Student: Which surface does this minibinder cover? The target is a bacterial RNA polymerase sigma factor.

Target sequence: MNLLSLLGGDADMRGQLKERRARLYRVAYSWCHDRALADDLAQEALARGLARLHQLRDPAQLDSWLFKILHNCWRDCFRCQKGFQDVDELEDYQYAHDDTPEHIHSRSQVVDRVRTAVALLPMGQRQVLTLIDLEEFSYNQVAEILEIPVGTVMSRLCRGRQSLKVRLIELAPQAKAAALRSVK

Starting binder, 92 residues: GIVIGIIAVPLRAEELVVAAVGDTYFFQANPNILIVVLNLPDDPDALEKAEKNIEEFVKEIKKEEGLSEEEAEKLLKKLKRRAKKAIEEARQ

This is the structural model for those sequences.
Amino acid sequence: MNLLSLLGGDADMRGQLKERRARLYRVAYSWCHDRALADDLAQEALARGLARLHQLRDPAQLDSWLFKILHNCWRDCFRCQKGFQDVDELEDYQYAHDDTPEHIHSRSQVVDRVRTAVALLPMGQRQVLTLIDLEEFSYNQVAEILEIPVGTVMSRLCRGRQSLKVRLIELAPQAKAAALRSVK
Amino acid sequence: GIVIGIIAVPLRAEELVVAAVGDTYFFQANPNILIVVLNLPDDPDALEKAEKNIEEFVKEIKKEEGLSEEEAEKLLKKLKRRAKKAIEEARQ
Repeated sequence: MNLLSLLGGDADMRGQLKERRARLYRVAYSWCHDRALADDLAQEALARGLARLHQLRDPAQLDSWLFKILHNCWRDCFRCQKGFQDVDELEDYQYAHDDTPEHIHSRSQVVDRVRTAVALLPMGQRQVLTLIDLEEFSYNQVAEILEIPVGTVMSRLCRGRQSLKVRLIELAPQAKAAALRSVK
Repeated sequence: GIVIGIIAVPLRAEELVVAAVGDTYFFQANPNILIVVLNLPDDPDALEKAEKNIEEFVKEIKKEEGLSEEEAEKLLKKLKRRAKKAIEEARQ
């Protein structure tokens, strides 16, 4: 048994893992929009990563390896919440045709609309967009993290960005008016 | 066609960042994500116009959020790099 190797290498890698706590939280929050759940997921992913650190053969793959653990934690949690699977019917969800954010009166209302637009993305598109655009993983890394084909990563990213384009462009005139009030 | 770039940039400030500079729109989706919308036609000057809009935005947010010179430069460099990539991807 090589205690010197275990103590030196392990201590550095454990520090590097702990440094990813904020990234794990940020991604989890973007997926679930629940502060407490995102914190629990980030903490669980970190704990599993620390316990399994000796399984990591290539330190250069730390981030994709760790974020795969986060995705597994999220799937485990999602299966436990399957009691409201009707929520996944966003294609069946119909907006009430009433109003009425035609008058966005403040910066906070625009931010809420943007958050809603991201939250309305189908989960697969939201996860790909978050990992690519927020965390700057490569297409191949995201395919490994989510265990889906690279072609699926590309198509989900394209669709997610297009969906956000439509929703966010509708906000653009109102965002300009809000920014002018805020800046002056 | 018209390019929409999504740029996710960590922000430390909790303040709402909503701005419009030319045809470039900046939205804070949550405390950790800034979304940039590049609504430019297929224009040979699209990258130059986007970079000017980003420079203007960063100047404003530096003042409003009290960013240091170093923080503002890091943000500017990241936004410009991401805008260039988004425009290139849209043309392929």

Tutor: Its strands lie across a mostly helical surface, where the target's nonpolar V111, V114, L134 and L168 mix with charged residues such as D133, E136 and R161. All structures and binding outcomes here are computed estimates, and none has been measured.

Student: What happens with F27N?

Tutor: Binder F27, on strand 3, rests against target V114 and L168. The edit is predicted to diminish binding. The variant has no reliable placement, probably because a small polar amide cannot replace the ring on this hydrophobic patch.

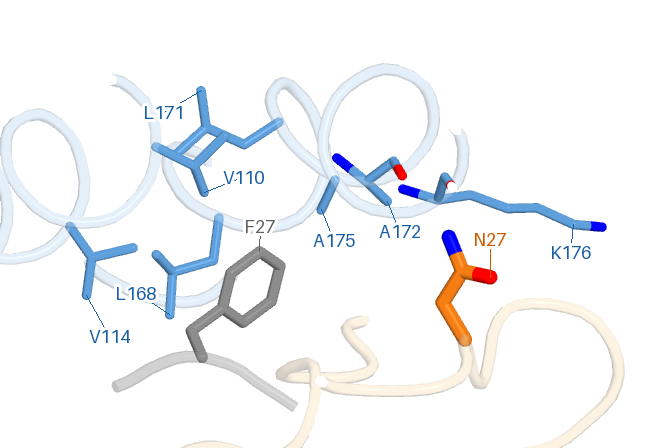
F27N is overlaid on the earlier pose near target V114 and L168, with the old side chain gray, the new one orange and target residues blue. Each close-up shows one of several predicted models, with close polar atoms joined by dashes; a bond that most other predictions lack is treated as absent in the text.

Student: And Q28M, next door?

Tutor: Binder Q28 only grazes target V111 and V114. Methionine is predicted to destabilize the complex. No dependable arrangement emerges, and such faint original contacts do not explain why.

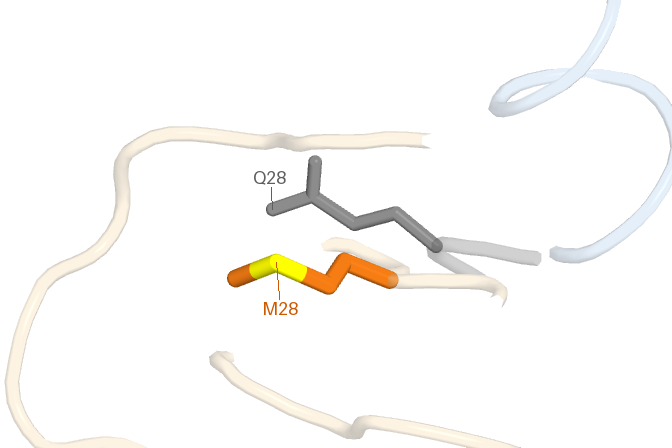
Q28M is shown with no target residue close enough to draw.

Student: What does E89Y do?

Tutor: Binder E89, in helix 2, forms a salt bridge with target R161. Tyrosine there is predicted to diminish binding. Its contacts are uncertain, but losing the charge pair is a likely cause.

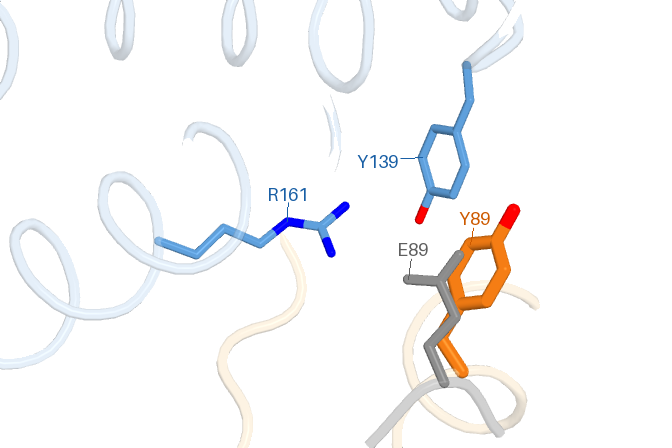
E89Y appears beside target Y139 and R161.

Student: How about E60K?

Tutor: Binder E60, in helix 1, just brushes target V183. This charge reversal is predicted to boost binding, so the variant becomes the running best. K60 has no lasting target contact. Elsewhere, binder I4 gains a backbone hydrogen bond to target K165, binder P10 settles against target R26 and L134, and binder I6 loses touch with target D133. The benefit seems indirect, and the contacts do not show how lysine brings it about.

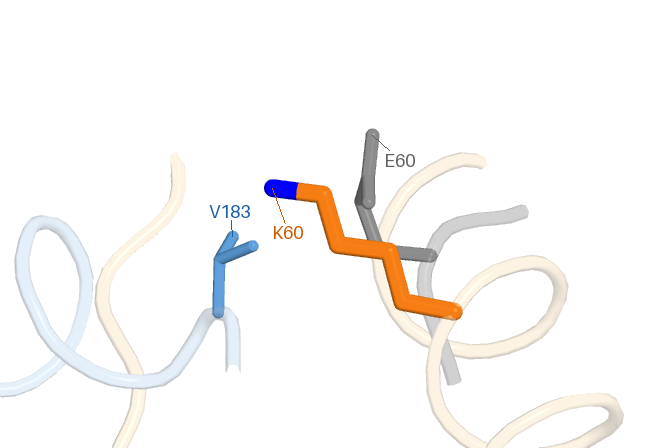
E60K is shown with target V183.

Student: What does I4S do on that background?

Tutor: Besides its backbone hydrogen bond, binder I4 on strand 1 lies against target K165 and I169. Serine is predicted to destabilize the complex greatly. It hydrogen bonds to K165, but the packing disappears, as do contacts of binder V18 with target V110 and binder F27 with target L171. A hydroxyl apparently cannot make up for isoleucine's nonpolar bulk.

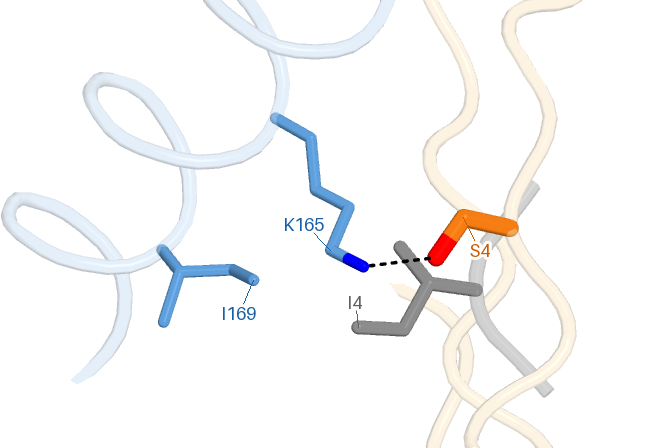
I4S sits beside target K165 and I169.

Student: How does N32Y fare?

Tutor: Binder N32 is a loop residue touching target R26. The edit is predicted to diminish binding sharply. The binder's position becomes unclear; perhaps the ring is too bulky, or the loop needs a backbone shape that asparagine adopts more easily.

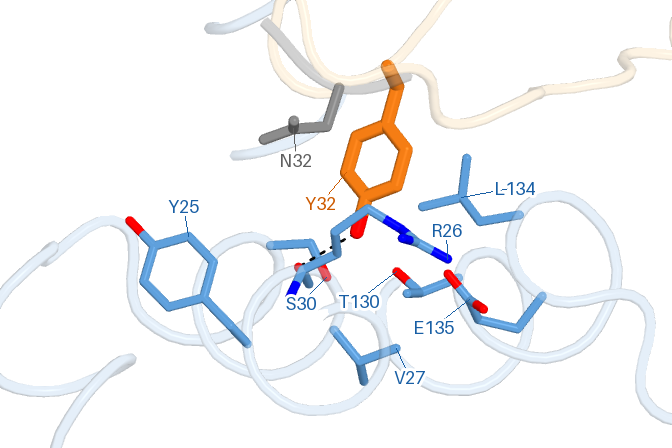
N32Y is drawn among target residues including Y25, R26, S30 and L134.

Student: And V18Q?

Tutor: On strand 2, binder V18 nestles against target V110 and A175. Glutamine is predicted to destabilize the complex severely. There is no trustworthy model of its contacts, but a longer, polar side chain plausibly fits poorly against these nonpolar partners.

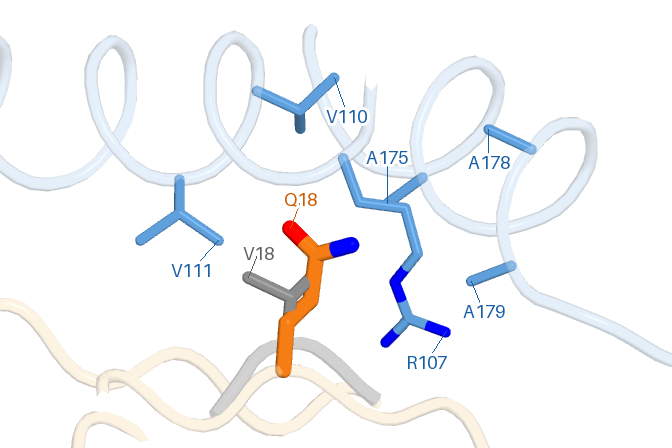
V18Q appears with target residues including V110, V111 and A175.

Student: What about F27A?

Tutor: In the running best, binder F27 meets target V114, L168, L171 and A175. Alanine is predicted to diminish binding greatly, leaving no convincing bound arrangement. Since both polar asparagine and nonpolar alanine fall short, the ring's size probably matters as well as its hydrophobicity.

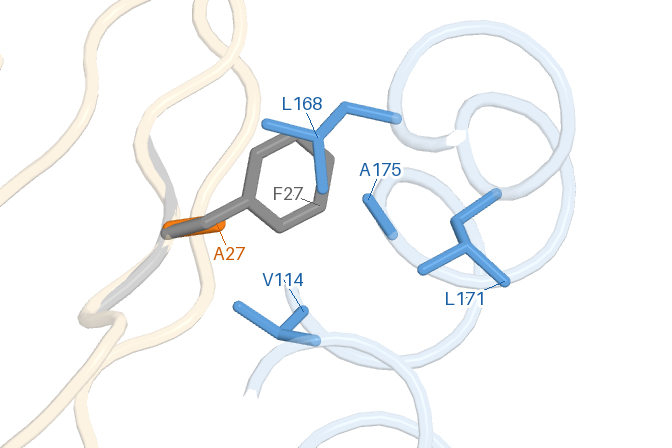
F27A is overlaid on the earlier pose beside target V114, L168, L171 and A175.

Student: What comes of D23S?

Tutor: Binder D23, in a loop, makes only glancing contact with target K176. The edit is predicted to destabilize the complex markedly, and the variant cannot be placed with confidence. Lost attraction to the lysine might contribute, though so slight a contact does not account for so large an effect.

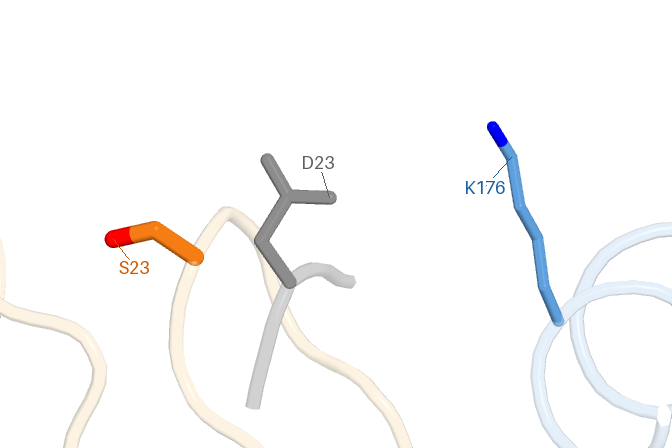
D23S is shown near target K176.

Student: And R82Y?

Tutor: Binder R82, in helix 2, leans on target D133, forms a salt bridge with it and hydrogen bonds to its backbone. Tyrosine is predicted to diminish binding steeply. How this variant would sit is unresolved, but a neutral ring presumably cannot reproduce arginine's charge and hydrogen bonding.

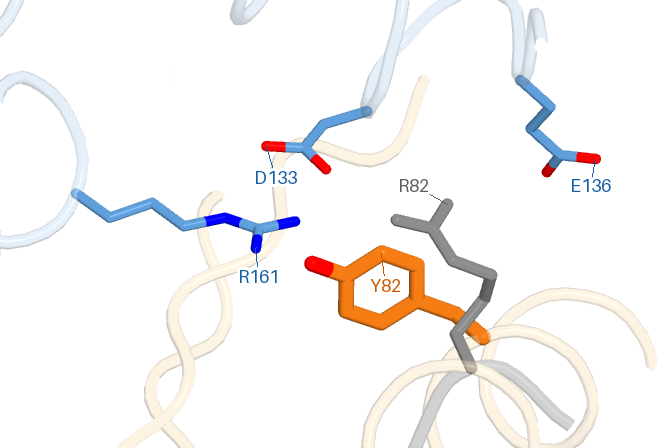
R82Y appears with target D133, E136 and R161.

Student: What happens with A8L?

Tutor: Binder A8, on strand 1, scarcely reaches target D133 and L134 in the running best. Leucine is predicted to boost binding greatly. It lies against target L129, D133 and L134, suggesting that it fills space the methyl group leaves empty. The running best is now E60K+A8L.

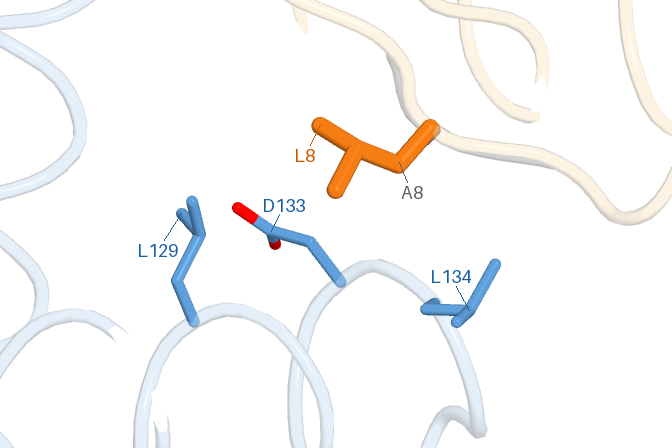
A8L is shown beside target L129, D133 and L134.

Student: How about Y25V?

Tutor: The binder's Y25, on strand 3, covers target A172 and K176. Valine is predicted to destabilize the complex substantially. It keeps only the A172 contact, and binder R82 loses its salt bridge to target D133. Valine is probably too short to span the surface that the ring covers.

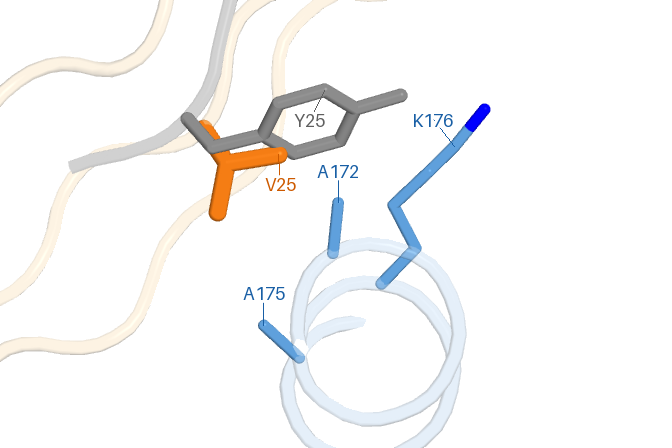
Y25V appears near target A172, A175 and K176.

Student: What does I6K do?

Tutor: Binder I6, on strand 1, presses against target L164 and K165. This edit is predicted to diminish binding heavily. No clear docking emerges, possibly because it puts a positive charge into a packed site near target K165 and R161.

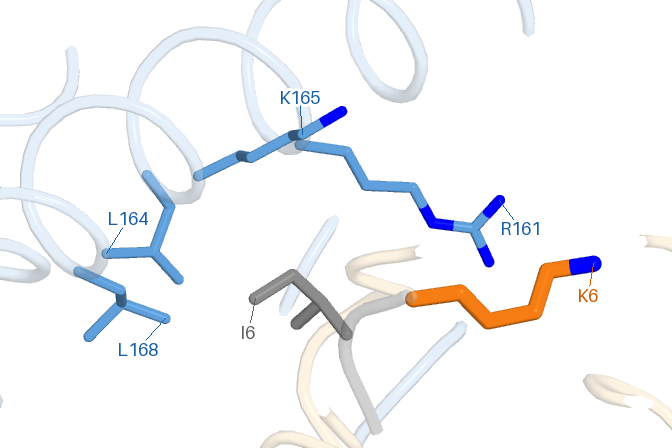
I6K is drawn with target R161, L164, K165 and L168.

Student: And L16A?

Tutor: Binder L16, in a loop, touches target S108 and V111 and makes a backbone hydrogen bond to target R107. Alanine is predicted to leave binding about the same, so the running best keeps leucine. A16 loses the S108 contact but retains the hydrogen bond and the V111 contact, which may be most of what this position supplies.

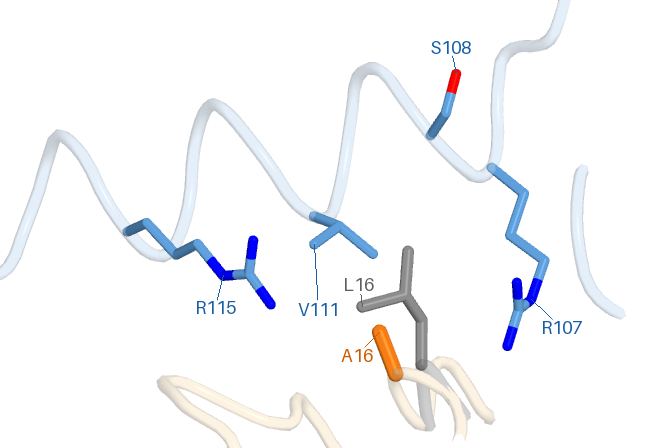
L16A is shown with target R107, S108, V111 and R115.

Student: How does I33S fare?

Tutor: Binder I33, on strand 4, sits against target L134. Serine is predicted to destabilize the complex greatly. The bound geometry is uncertain, but a small polar side chain would likely leave that leucine poorly covered.

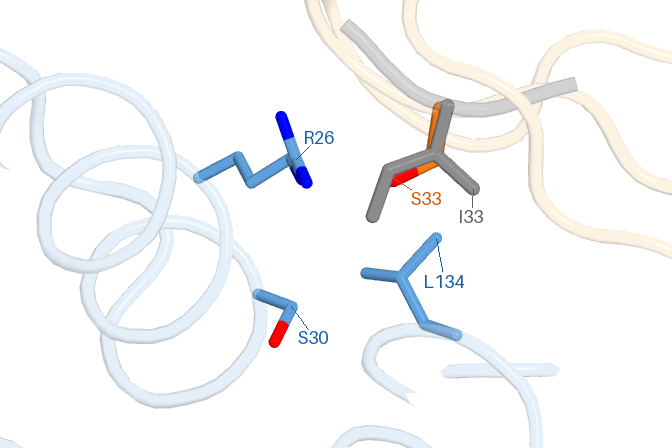
I33S is overlaid on the earlier pose near target R26, S30 and L134.

Student: Which design comes out best overall?

Tutor: It is E60K+A8L, a pair of edits predicted to stabilize the complex greatly relative to the start, with a confidently modelled interface.

Its sequence: GIVIGIILVPLRAEELVVAAVGDTYFFQANPNILIVVLNLPDDPDALEKAEKNIEEFVKKIKKEEGLSEEEAEKLLKKLKRRAKKAIEEARQ

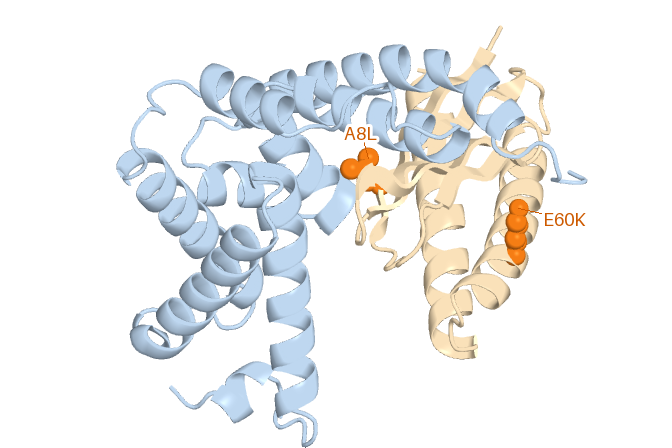
The whole final complex shows the target in pale blue and the binder in pale orange, with the E60K and A8L side chains as orange spheres.

Student: So what does this target want from a binder?

Tutor: The predictions favor hydrophobic strands with side chains large enough to reach the target's helices. That means binder L8 and I33 against target L134, binder I4 and I6 along target L164, K165 and I169, and binder V18 against target V110 and A175. Aromatic rings are favored at binder F27, over target V114 and L171, and binder Y25, over target A172 and K176.

They also favor complementary charges on helix 2, pairing binder R82 with target D133 and binder E89 with target R161. Within the binder, lysine is preferred to glutamate at position 60, position 16 tolerates alanine, and D23, Q28 and N32 are best kept, for less clear reasons. For predicted binding, avoid shrinking the hydrophobic strand residues, making them polar or charged, or trading the salt bridges for aromatic rings.